# Nanobody design against an HD domain-containing protein from Bacillota

Target sequence: MAAWQRVIDLFRFKLRKDDRQLAESYLEEAGLFLFNQMSYADQKHAVNVGRYLLSDKIDTTGADLKLLIKAALLHDVGKVKGEIAWWNRIIVGVIRRFFPKLRQKRAKRGEAGLGHALYVDLSHPDRGAYMAQSLGIDPTVVSLIKHHHDPLNEQASLELALLQIADAKS

Starting nanobody, numbered sequentially along the chain: QVQLQESGGGLVQPGGSLRLSCAASGDISNILAMGWYRQSPGKQRELVATILDNGGTHHVYSVKGRFTISRENAKNAWYLQMNSLKPEDTGVYYCHAGILYSPISWGQGTQVTVSS

All structures and binding effects here are computed predictions that only experiments could confirm.

## I99A

The CDR3 edit I99A scores below the starting design, which remains the baseline. Binder Ile99 only grazes target Tyr130, and alanine makes no lasting contact. Binder Leu32 and Ile104 also lose their packing on target Met131 and Ser134, respectively, so the isoleucine may help position its neighbours.

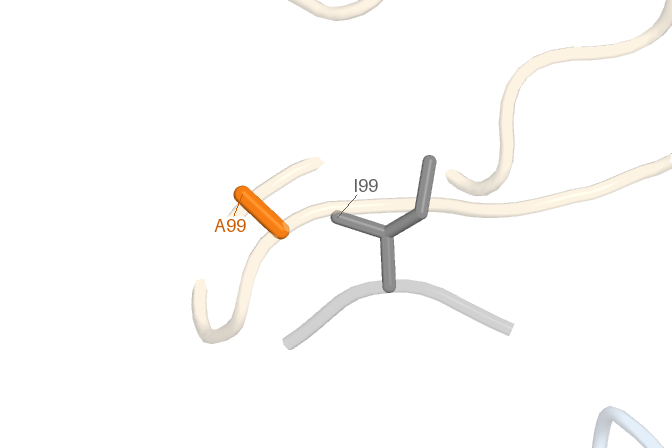
I99A is shown with the old side chain gray and the new one orange, and no target residue (blue in close-ups) near enough to draw. In every panel, a dashed line is a polar contact in that particular model; the text goes by what most predictions agree on, which may be fewer bonds.

## L52G

L52G, in CDR2, is predicted to destabilize the complex severely. Leu52 rests against target Phe33, Gln37 and Met131, whereas the glycine mutant cannot be placed reliably. Removing the side chain probably empties a largely hydrophobic patch and loosens the loop.

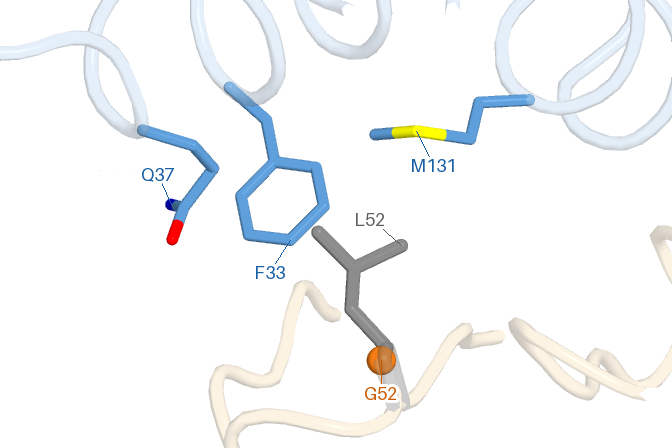
L52G is overlaid on the earlier pose, beside target Phe33, Gln37 and Met131.

## L100V

With L100V in CDR3, the mutant scores below the baseline. Leucine reaches target Asp126 and Arg127, but here the shorter valine keeps only Arg127. Binder Tyr37 also loses its hydrogen bond to the backbone of target Ser134. In this setting, the losses apparently outweigh new CDR1 contacts.

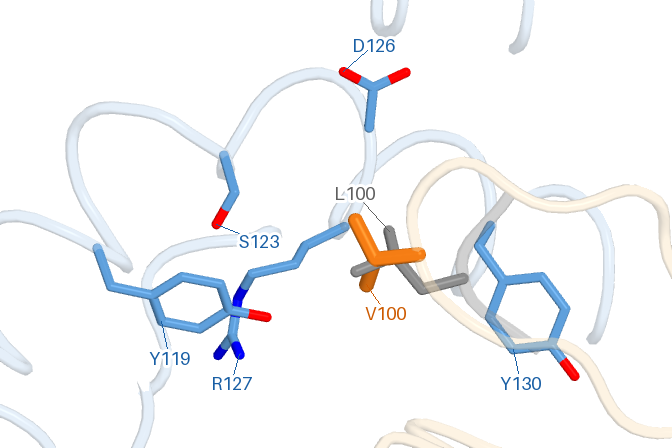
L100V is shown with target Tyr119, Ser123, Asp126, Arg127 and Tyr130.

## S29M, D53I and H58F

Together, S29M, D53I and H58F are predicted to stabilize the complex, and this mutant becomes the baseline. In CDR2, Phe58 keeps histidine's contacts with target Glu29 and Phe33 and adds Ala30. Ile53 brushes target Val80, Glu83 and Arg127, replacing an unengaged aspartate that Glu83 may have repelled. In CDR1, Met29 gives up a backbone hydrogen bond to target Arg109.

Elsewhere, binder Asn54 gains a hydrogen bond to the backbone of target Lys81, and binder Tyr101 gains one to target Asp126. A more hydrophobic CDR2 plausibly helps, though no edit can be credited alone.

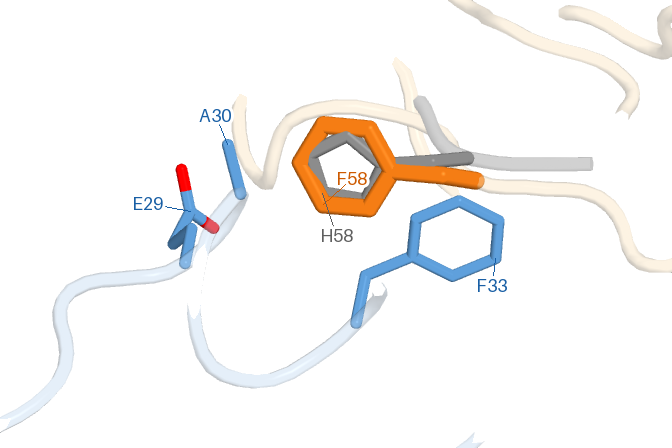
H58F appears beside target Glu29, Ala30 and Phe33.

## G98T

G98T scores about level with the baseline and is not kept. Where glycine hardly meets the target, this CDR3 threonine lies against target Tyr130 and Ser134 and hydrogen-bonds to the serine. Binder Ile104 meanwhile leaves target Gln133 and Ser134, so gains and losses may cancel.

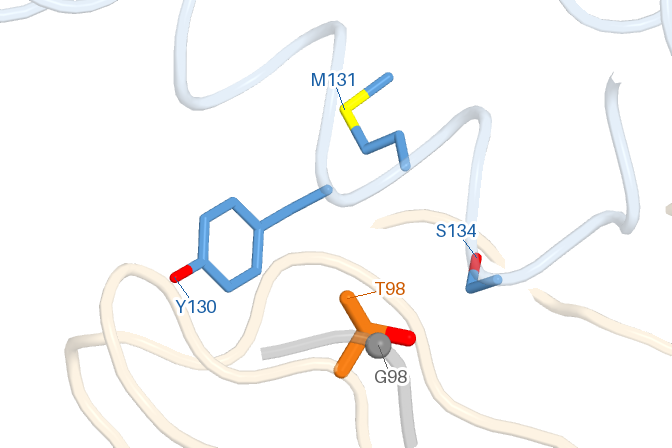
G98T is drawn with target Tyr130, Met131 and Ser134.

## L32I and G56N

The mutant carrying L32I and G56N scores far below the baseline. In CDR1, Ile32 keeps target Arg127 and Met131 and adds Tyr130, while in CDR2, Asn56 forms a hydrogen bond to target Gln37. However, binder Asn54 loses its bonds to target Gln37 and Lys81, as does binder Tyr101 to target Asp126. Asn56 may displace a better-placed partner for Gln37, although branching at position 32 could also contribute.

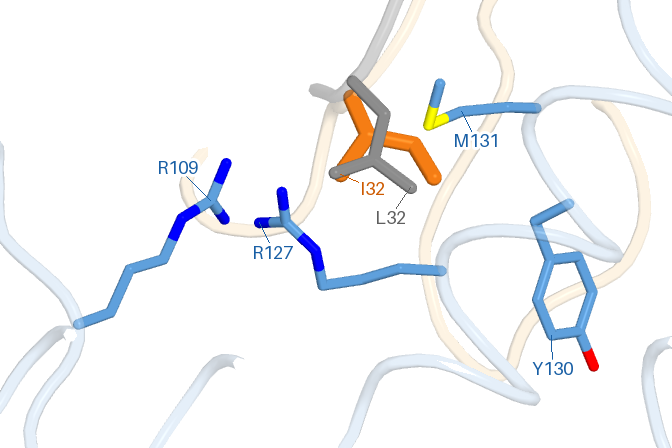
L32I is shown among target Arg109, Arg127, Tyr130 and Met131.

## L52F and N54T

Pairing L52F with N54T is predicted to destabilize the complex greatly. Phe52 contacts target Phe33, Met131 and Leu135 but abandons Gln37. Thr54 still touches target Val80, without asparagine's hydrogen bonds to Gln37 and the Lys81 backbone. The extra aromatic bulk seems a poor exchange for these polar links.

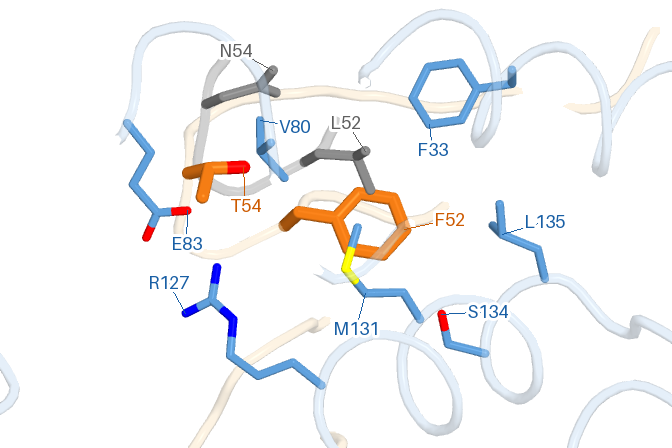
L52F and N54T appear with target residues including Phe33, Val80, Met131 and Leu135.

## T50S, F58Y and Y101I

T50S, F58Y and Y101I together score far below the baseline. In CDR2, Ser50 loses threonine's packing on target Phe33 and only skims Leu135, while Tyr58 keeps the phenylalanine's contacts and adds Leu135. In CDR3, Ile101 forfeits both packing and a hydrogen bond with target Asp126. That loss is a likely cost, since isoleucine's side chain cannot donate such a bond, but its share is unknown.

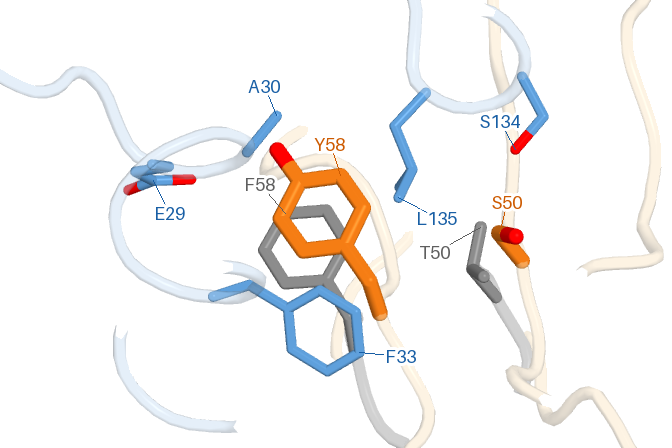
F58Y and T50S are shown with target Glu29, Ala30, Phe33, Ser134 and Leu135.

## A33L

A33L in CDR1 is predicted to stabilize the complex and joins the baseline. Alanine makes only glancing contact with target Ser134 and Leu135, whereas leucine settles against Tyr130 and Met131. Neighbouring binder Leu32 also gains target Tyr130. The larger nonpolar side chain probably fills spare room along this helix.

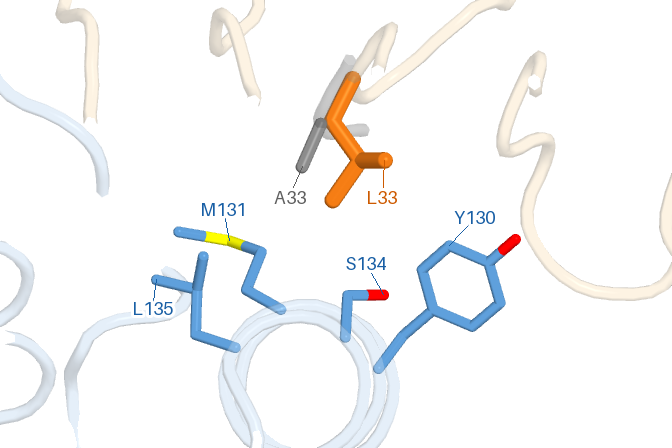
A33L is drawn beside target Tyr130, Met131, Ser134 and Leu135.

## L100M

The L100M mutant scores below the new baseline. Leu100 now spans target Asp126, Arg127 and Tyr130, and methionine lets go of Tyr130. Its flexible, unbranched chain may fit this surface less snugly.

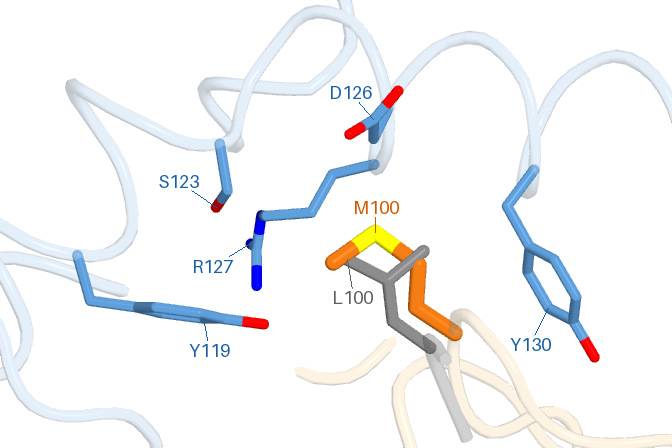
L100M appears with target Tyr119, Ser123, Asp126, Arg127 and Tyr130.

## I104P

I104P leaves predicted stability essentially unchanged, and the baseline stands. By this stage, Ile104 in CDR3 has no persistent contact, and proline only brushes target Tyr130, suggesting that the position now contributes little.

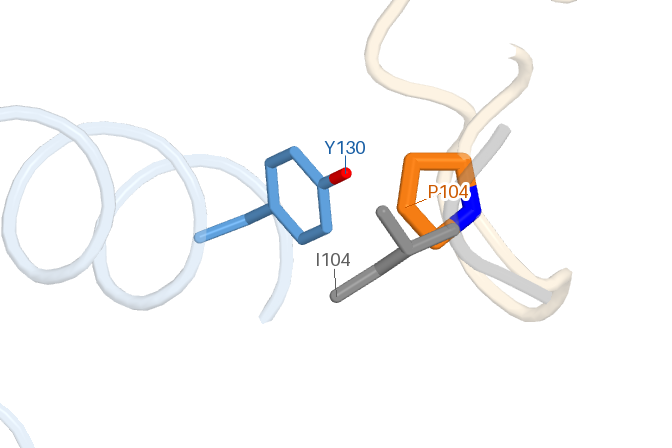
I104P is shown near target Tyr130.

## L32F, T50S and G98A

Combining L32F, T50S and G98A is predicted to destabilize the complex. Phe32 meets the same target residues as leucine, Ser50 weakens contact with target Leu135, and Ala98 presses on target Tyr130. Binder Leu100 loses that tyrosine, and binder Asn30 loses its hydrogen bond to target Arg109. Crowding around Tyr130 or the missing methyl group at position 50 could be responsible.

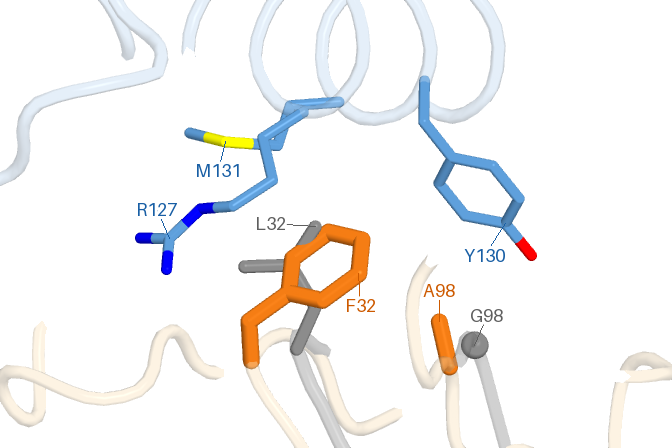
L32F and G98A are drawn with target Arg127, Tyr130 and Met131.

## M34V and L100V

M34V with L100V scores above the baseline, and both edits are carried forward. Neither side chain at CDR1 position 34 holds a target contact, and Val100 retains target Asp126, Arg127 and Tyr130. The gains lie along CDR1: Asp27 forms a salt bridge with target Arg109, Met29 makes a backbone hydrogen bond to it, and Asn30 trades its own bond to that arginine for packing on target His116.

L100V alone scored below the starting design, so its effect appears to depend on context. Val34 may reshape CDR1 from within, or the intervening edits may let valine fit.

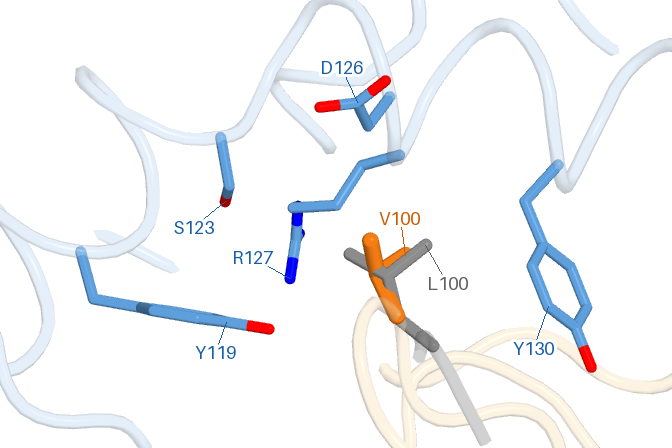
L100V is shown against target Tyr119, Ser123, Asp126, Arg127 and Tyr130.

## D27S and L52Q

D27S and L52Q are jointly predicted to destabilize the complex. Uncharged Ser27 loses the salt bridge to target Arg109, and the backbone bond from binder Met29 goes too. Polar Gln52 keeps target Phe33 but loses Gln37 and Met131. Either edit could explain the decline.

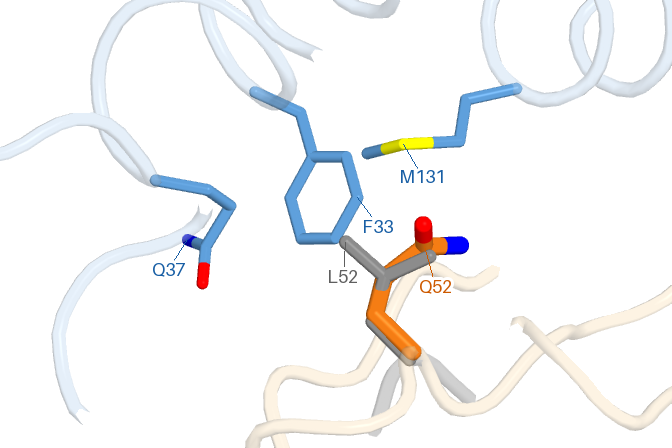
L52Q appears beside target Phe33, Gln37 and Met131.

## I53V, N54D and F58Y

The CDR2 mutant with I53V, N54D and F58Y scores below the baseline. Val53 no longer reaches target Val80, and Asp54 swaps hydrogen bonds with target Gln37 and Lys81 for one to the Gly82 backbone. Tyr58 has the same partners as phenylalanine. Reduced packing and a negative charge near target Glu83 are plausible costs.

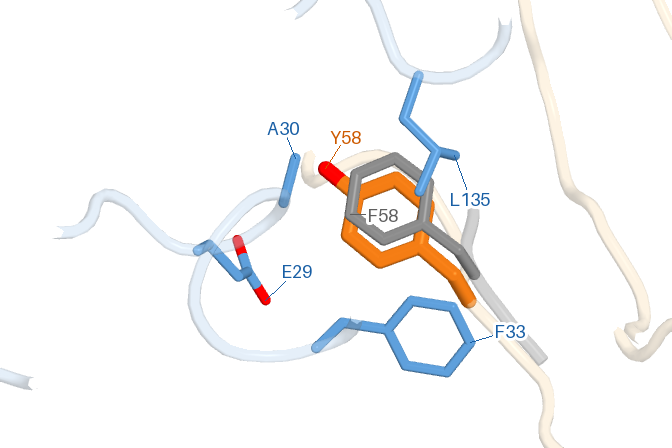
F58Y is drawn with target Glu29, Ala30, Phe33 and Leu135.

## The design with S29M, A33L, M34V, D53I, H58F and L100V

The best design carries these edits, scores far above the start and has a confidently predicted interface.

Final sequence: QVQLQESGGGLVQPGGSLRLSCAASGDIMNILLVGWYRQSPGKQRELVATILINGGTFHVYSVKGRFTISRENAKNAWYLQMNSLKPEDTGVYYCHAGIVYSPISWGQGTQVTVSS

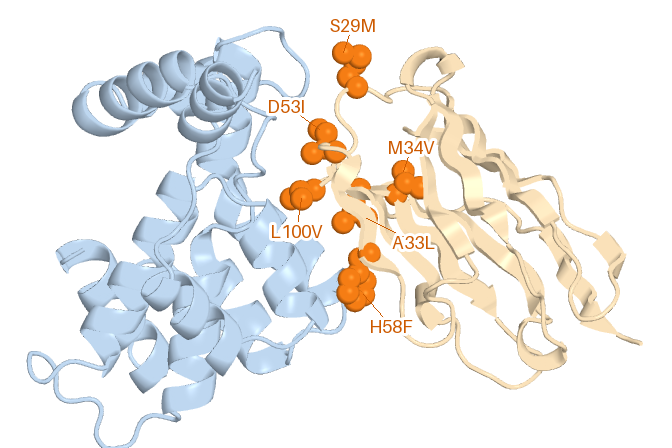
The final complex is shown with the target pale blue, the binder pale orange and side chains that differ from the start as orange spheres.

## What this target wants from a binder

The predictions favor hydrophobic side chains against the target's helices. Binder Leu52 and Phe58 cover target Phe33, while binder Leu32, Leu33 and a branched aliphatic residue at 100 cover target Arg127, Tyr130 and Met131. Binder Ile53 adds packing on the loop around target Val80. Single edits give the clearest support to leucine at binder positions 33 and 52.

The favored polar contacts, inferred from combined edits, join binder Asp27 to target Arg109, binder Asn54 to target Gln37 and the Lys81 backbone, and binder Tyr101 to target Asp126.

In the binder, the predictions argue against glycine at 52, alanine at 99 and methionine at 100. They also disfavor the combinations that replace Leu32, Thr50, Leu52 or Asn54. Added contacts appear to offer little when they come at the expense of the hydrogen bonds made by Asn54 and Tyr101.